Q: The target is a tautomerase enzyme from Xanthomonadales, with this sequence: MPFTRVAIPAGTPQMQKASIARAVHAAMVATIAIPEDDFFQLLSEYQPGDFHFDRSFLGHLRSDQMVVVQITLRRGRSDAMKRNLYENITLHLGRAADIRPEDVFIYLVENDFSDWSVGGGRMSMEIQMQAGSNVRAA

The starting minibinder is: SEEEEEERDKIQDAAFIALDRSQKFVYYLQNPDEDQINEFLSYLRKLFPGFSEEEIIRIFEVAKEIANQ

Folding the sequences together gives this model.
Amino acid sequence: MPFTRVAIPAGTPQMQKASIARAVHAAMVATIAIPEDDFFQLLSEYQPGDFHFDRSFLGHLRSDQMVVVQITLRRGRSDAMKRNLYENITLHLGRAADIRPEDVFIYLVENDFSDWSVGGGRMSMEIQMQAGSNVRAA
Amino acid sequence: SEEEEEERDKIQDAAFIALDRSQKFVYYLQNPDEDQINEFLSYLRKLFPGFSEEEIIRIFEVAKEIANQ
Repeated sequence: MPFTRVAIPAGTPQMQKASIARAVHAAMVATIAIPEDDFFQLLSEYQPGDFHFDRSFLGHLRSDQMVVVQITLRRGRSDAMKRNLYENITLHLGRAADIRPEDVFIYLVENDFSDWSVGGGRMSMEIQMQAGSNVRAA
Repeated sequence: SEEEEEERDKIQDAAFIALDRSQKFVYYLQNPDEDQINEFLSYLRKLFPGFSEEEIIRIFEVAKEIANQ
């Protein structure tokens, strides 16, 4: 179960915020084999003066409409899956939310199975799987 | 070769997906008994019905490596 942070410019219309959130999640479902209901995403807004970034790093010309996607997930996925993830996040954001590819900034934070406690102060991988929705807590 | 890399990536990702979806097997595979191994292999066959038995065994070996990192 990944945890996703999406940082977007302050003043982004509410409909576009909803489209951004859905686009990122749909891309993850399509590429990294997570269930549709496995949805933990935190949107935050940044003020123009609070985000400093290189406008042309590696030849990508960035605008003031940068969307930063940070995904924390367990280590062990292949580079091929990660490339597909980046491509699909960018594609879905363009199609569903009108975000330019050059304005999509993605990075992963990989950790281990034992690094999650999603409730109750318990290590999530130690939780016995039970029928129903609580079996997806980890 | 690209074909060898694709096959390795397929096996790696399948092993990861299997452990991520049922994390009890991360514990099982650290020191598995025969029953736990058979339970995991049965789980792999159900999760990946299009994989050959040889591929299932490869997935199992990689899953053990992940669990013991």

A: All the structures and binding effects discussed here come from computation rather than measurement.

Q: What happens with F to Q at position 16 and I to V at position 17, in the binder's first helix?

A: The starting binder has no reliable placement on the target, so neither old residue has assignable contacts. Predicted affinity is lower. The mutant cannot be placed either, and the starting sequence remains the baseline.

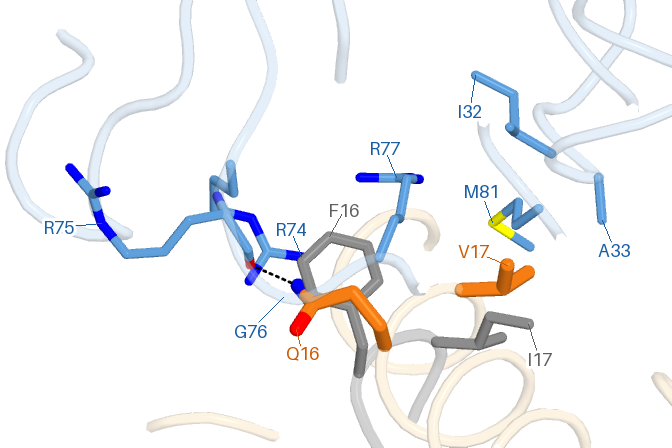
F to Q at position 16 and I to V at position 17, with old side chains gray, new ones orange, and target residues including A33, R74 and R77 blue. Throughout, dashed lines are the polar contacts of just the one model drawn; the text counts only contacts that most of the models share.

Q: What about F to K at position 16, L to W at position 19 and R to F at position 21?

A: This design is less likely to bind, by the model. It moves a positive charge and adds aromatic bulk, but no dependable contacts explain the result.

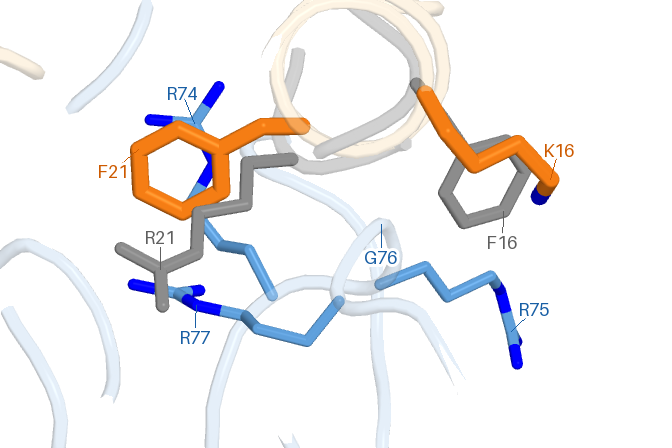
F to K at position 16 and R to F at position 21 by target R74 through R77, with the old binder overlaid on the new pose.

Q: And D to K at position 9, Q to R at position 12 and D to T at position 20?

A: Predicted affinity is lower. The first helix becomes more positive, and its placement stays uncertain.

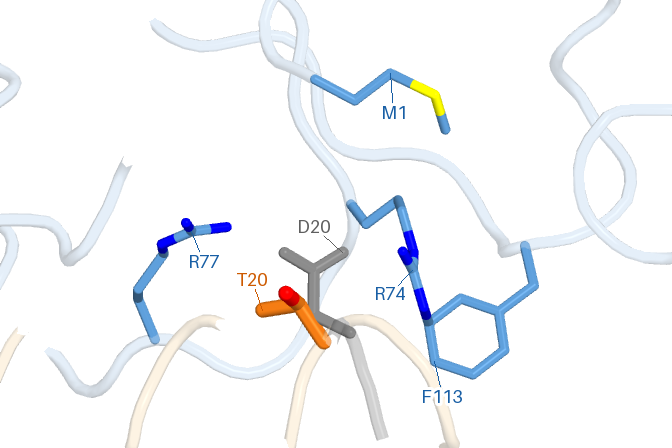
D to T at position 20, with target M1, R74, R77 and F113.

Q: How about F to H at position 16, with V to L at position 26 and Y to D at position 27 in the second helix?

A: By the model, binding is less likely, and there is no trustworthy pose to say why.

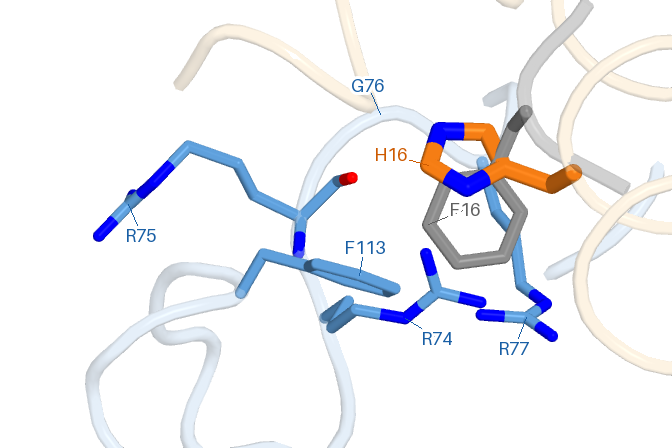
F to H at position 16, with target R74 through R77 and F113.

Q: What of Q to L at position 12, D to H at position 13 and D to W at position 20?

A: These give lower predicted affinity. The helix is less acidic and more hydrophobic, with no clear docking site.

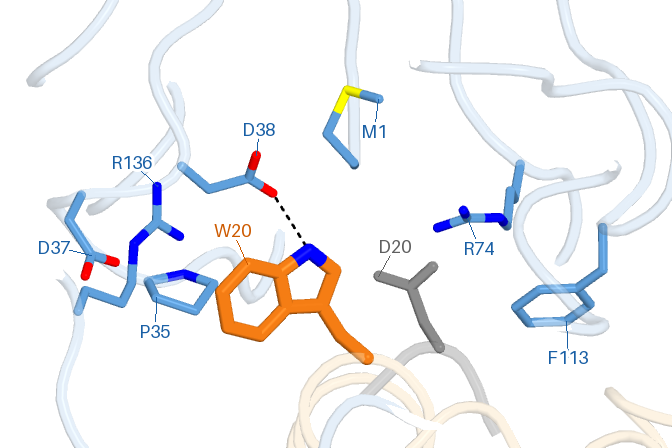
D to W at position 20, with target residues including P35, D38 and R74.

Q: And Q to R at position 12 with D to E at position 13?

A: The model makes this design less likely to bind. The longer side chains have no identifiable partners.

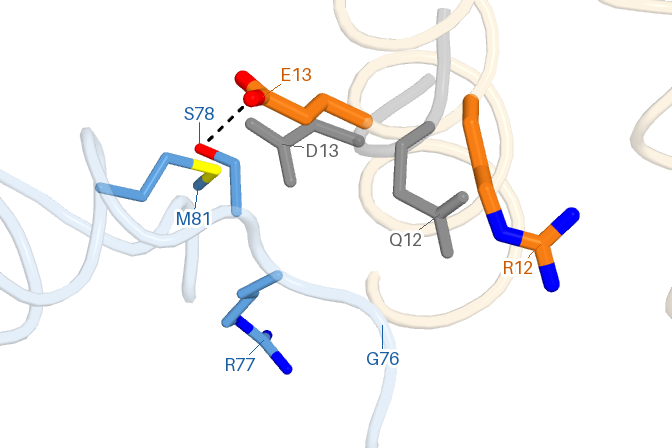
Q to R at position 12 and D to E at position 13, with target G76, R77, S78 and M81.

Q: What about F to Y at position 16 and V to L at position 26?

A: Predicted affinity is lower. Both mutations are conservative, and the pose remains unresolved.

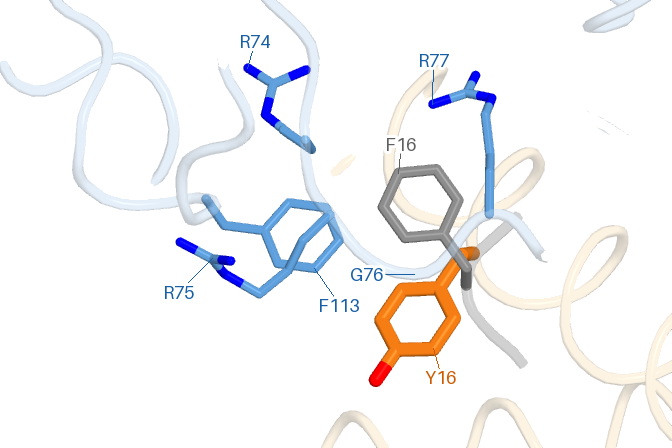
F to Y at position 16, with target R74 through R77 and F113.

Q: How about Q to H at position 12, V to L at position 26 and, in the fourth helix, I to M at position 66?

A: Binding is less likely, by the model, again without a settled pose. Leucine at position 26 recurs in these losses, but never alone, so it cannot be singled out.

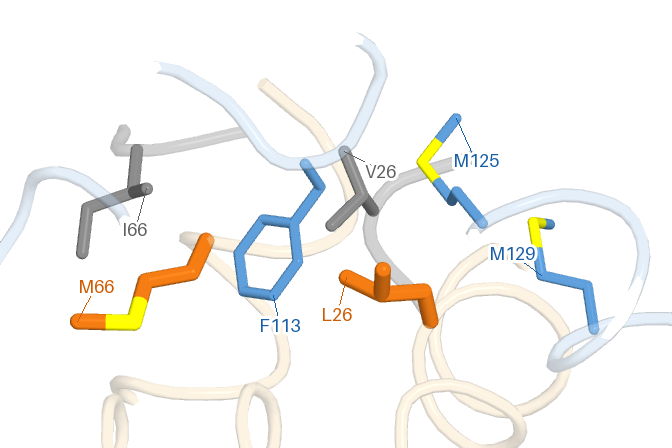
V to L at position 26 and I to M at position 66, with target F113, M125 and M129.

Q: And F to W at position 16 with Y to P at position 27?

A: The pair lowers predicted affinity. Proline may disturb the second helix, though no reliable contacts support an explanation.

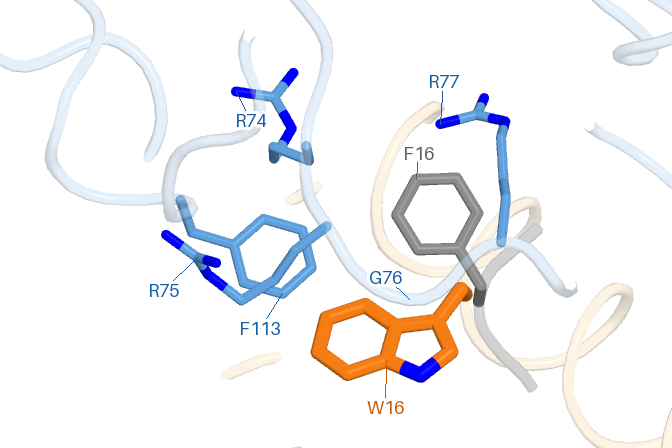
F to W at position 16, with target R74 through R77 and F113.

Q: What of D to E at position 20, Q to W at position 23 and Y to F at position 27?

A: This design is also less likely to bind, by the model, and where it would sit is unclear.

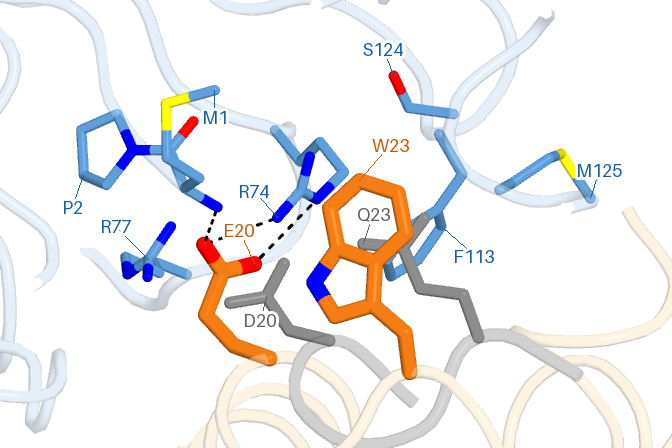
D to E at position 20 and Q to W at position 23, with target residues including M1, R74 and F113.

Q: What about R to P at position 21 and V to I at position 26?

A: Predicted affinity is lower, so the starting sequence is still the baseline. Proline lacks the backbone hydrogen that helices use for bonding, but with no firm pose that reason is a guess.

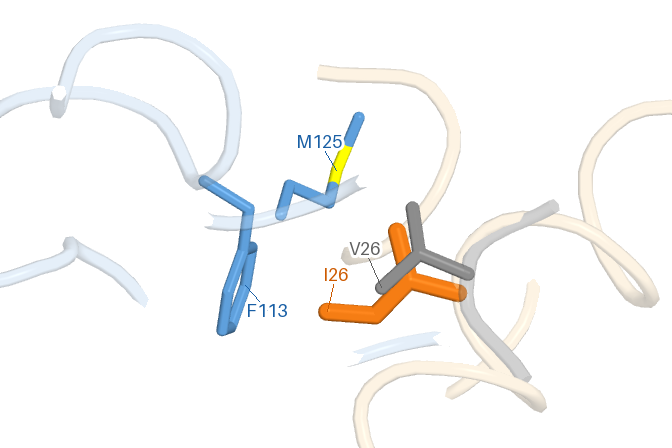
V to I at position 26, with target F113 and M125.

Q: And F to H at position 16, I to M at position 66 and A to V at position 67?

A: Predicted affinity is far higher, and this becomes the baseline. The binder now has a defined pose. Its H16 rests against target R74, G76 and R77 and hydrogen-bonds to the backbone of R75. Binder V67 sits on target F113, which M66 grazes.

Histidine plausibly suits this polar stretch by offering a flat ring that also hydrogen-bonds, while valine adds nonpolar surface against an aromatic ring. No mutation is isolated, however, and H16 also appears in an earlier losing design.

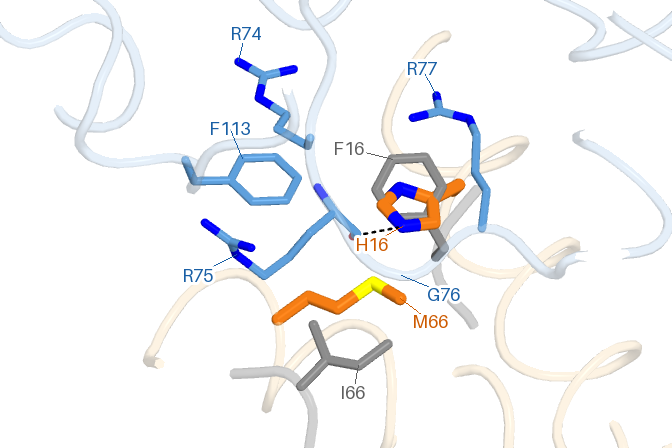
F to H at position 16 and I to M at position 66, with target R74 through R77 and F113.

Q: How about D to N at position 9 and D to N at position 20?

A: In the baseline, D9 lies against target S78, while D20 forms a salt bridge with target R77 and a backbone hydrogen bond with target A137. The mutant is less likely to bind, by the model, and is dropped.

The asparagines keep the S78 and A137 contacts, but the salt bridge disappears. Binder R21 also loses its hydrogen bond to target A33, although Q23 gains contact with A137. Removing a negative charge beside an arginine is the likeliest cost.

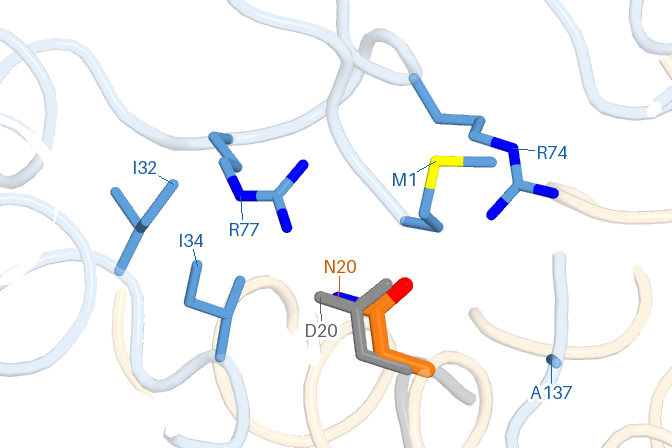
D to N at position 20, with target residues including R74, R77 and A137.

Q: What of I to T at position 17 and Y to N at position 27?

A: Binder I17 leans on target A33, and Y27 lies along target E126, I127 and Q128. Predicted affinity is far lower, so the baseline stands.

T17 only brushes A33. N27 keeps Q128 and hydrogen-bonds to the E126 backbone, but loses I127. Elsewhere, binder D13 stops packing against target S78 and Q23 meets target A137. Smaller, more polar side chains probably bury too little surface, though the blame cannot be divided between them.

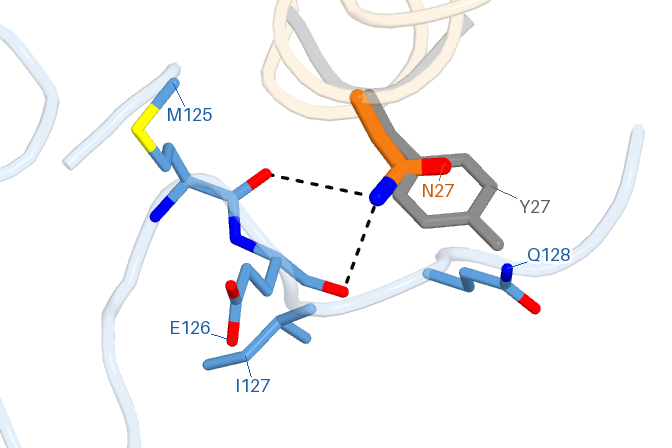
Y to N at position 27, with target M125 through Q128.

Q: And I to L at position 17, D to N at position 20 and Q to I at position 30?

A: Binder I17 touches target A33, D20 pairs with target R77, and Q30 both contacts target M125 and hydrogen-bonds to its backbone. By the model, this design is far less likely to bind, and it is set aside.

L17 scarcely reaches A33, N20 has no salt bridge, and I30 touches target M125 and E126 without the hydrogen bond. Binder R21 again loses its bond to A33. Added packing, of binder Q23 on target A137 and M66 on target F113, apparently cannot make up for the lost polar contacts and looser fit.

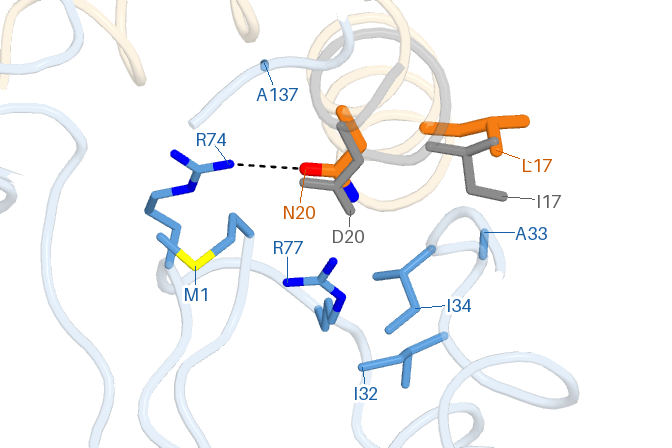
I to L at position 17 and D to N at position 20, with target residues including A33, R77 and A137.

Q: What about L to N at position 19 and V to T at position 26?

A: Both old residues sit against target F113, and V26 also meets target M125. Predicted affinity is much lower, and neither mutation is kept. The binder no longer has a reliable pose, which suggests that nonpolar cover for this hydrophobic patch helps anchor it.

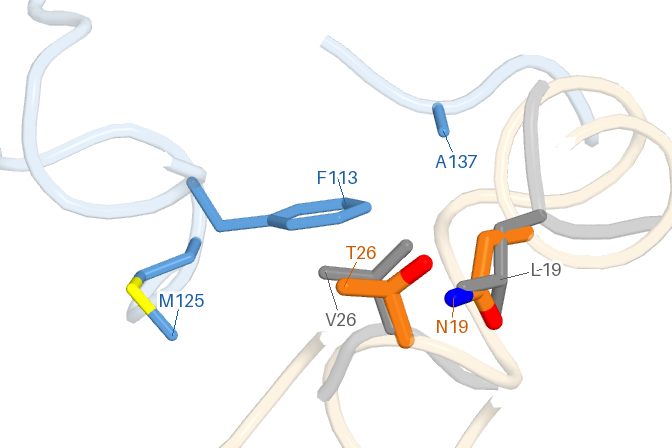
L to N at position 19 and V to T at position 26, overlaid on the earlier design's pose, with target F113, M125 and A137.

Q: How about Q to E at position 23 and Y to L at position 28?

A: Binder Q23 hydrogen-bonds to the target backbone at S124, I127, V135 and A138 and touches target M129, while Y28 grazes target Q128. The design is more likely to bind, by the model, and becomes the baseline.

E23 keeps M129 but exchanges those hydrogen bonds for a salt bridge with target R74. L28 has no lasting contact. Binder I17, D20 and M66 gain packing against target M81, I34 and F113, respectively. The charge pair and closer fit may explain the gain, though L28 could contribute indirectly.

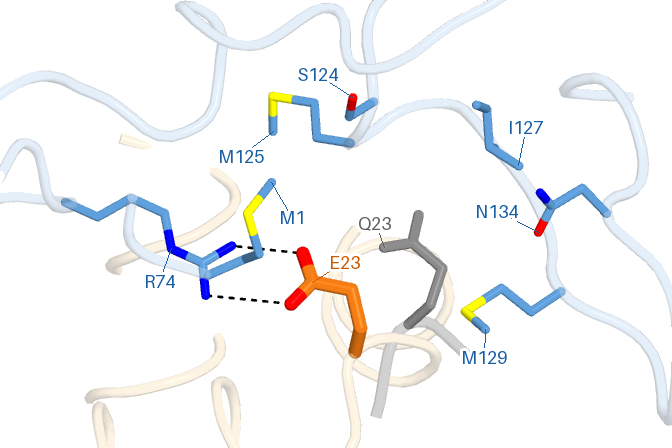
Q to E at position 23, with target residues including R74, S124, I127 and M129.

Q: What of Q to R at position 12 and R to Q at position 21?

A: Binder Q12 just reaches target G76, while R21 hydrogen-bonds to the backbone of target A33 and rests on P35. Predicted affinity is higher, and both mutations carry forward.

The new residues make the same contacts, and binder E23 loses target M129, so the contacts do not explain the gain.

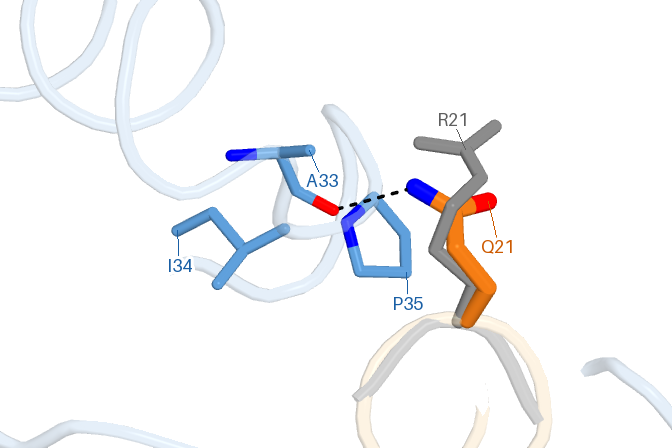
R to Q at position 21, with target A33, I34 and P35.

Q: And L to F at position 19, V to I at position 26 and Q to T at position 36?

A: Binder L19 and V26 cover target F113, with V26 also on target M125. Q36, in the third helix, has no consistent partner. The model makes this design more likely to bind, and it becomes the baseline.

F19 and I26 keep the same partners, and T36 stays off the interface. Binder H16 gains a hydrogen bond to target R74, while E23 loses its salt bridge there, and both D20 and E23 come near the like charge of target D38. The larger nonpolar side chains may fill the patch well enough to offset those costs, but no mutation is tested alone.

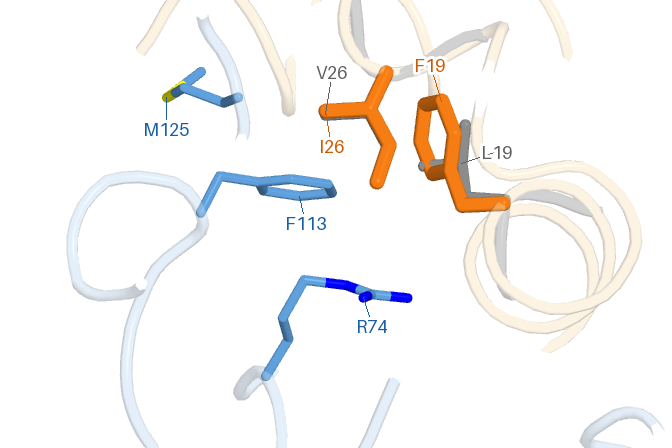
L to F at position 19 and V to I at position 26, with target R74, F113 and M125.

Q: Which design is best overall?

A: That last one, with a confidently modelled interface and far higher predicted affinity than the start: SEEEEEERDKIRDAAHIAFDQSEKFIYLLQNPDEDTINEFLSYLRKLFPGFSEEEIIRIFEVAKEMVNQ

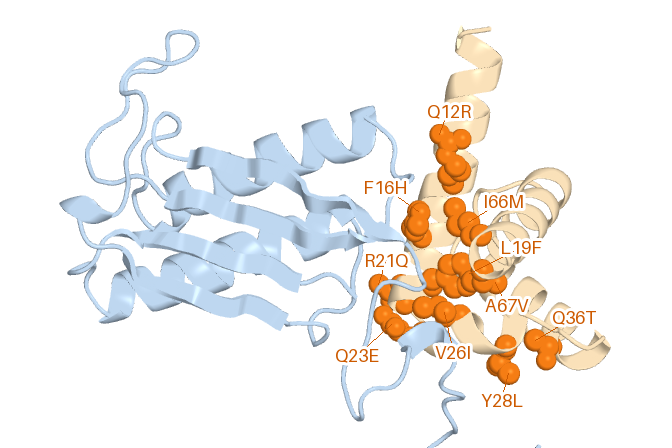
The whole final complex, with the target pale blue, the binder pale orange, and side chains that differ from the start as orange spheres.

Q: What does this target want from a binder?

A: The predictions favor nonpolar cover for target F113, supplied by binder F19, I26, M66 and V67, with I26 also reaching target M125. They also favor keeping I17 against target A33 and a large ring, Y27, along target E126 through Q128.

The target's arginine-rich stretch appears to suit polar partners. In the final complex, binder H16 hydrogen-bonds to target R74 and the R75 backbone, D20 forms salt bridges with R74 and R77, and D13 hydrogen-bonds to target S78. Binder R12, Q21, E23 and Q30 bond to the target backbone at G76, A33, M1 and M125, respectively.

The predictions disfavor designs that neutralize binder D20 or put small polar residues at positions 17, 19, 26 and 27. These preferences are inferred from combined mutations, and context matters: R12, H16 and I26 all appear in losing designs as well as in the best one.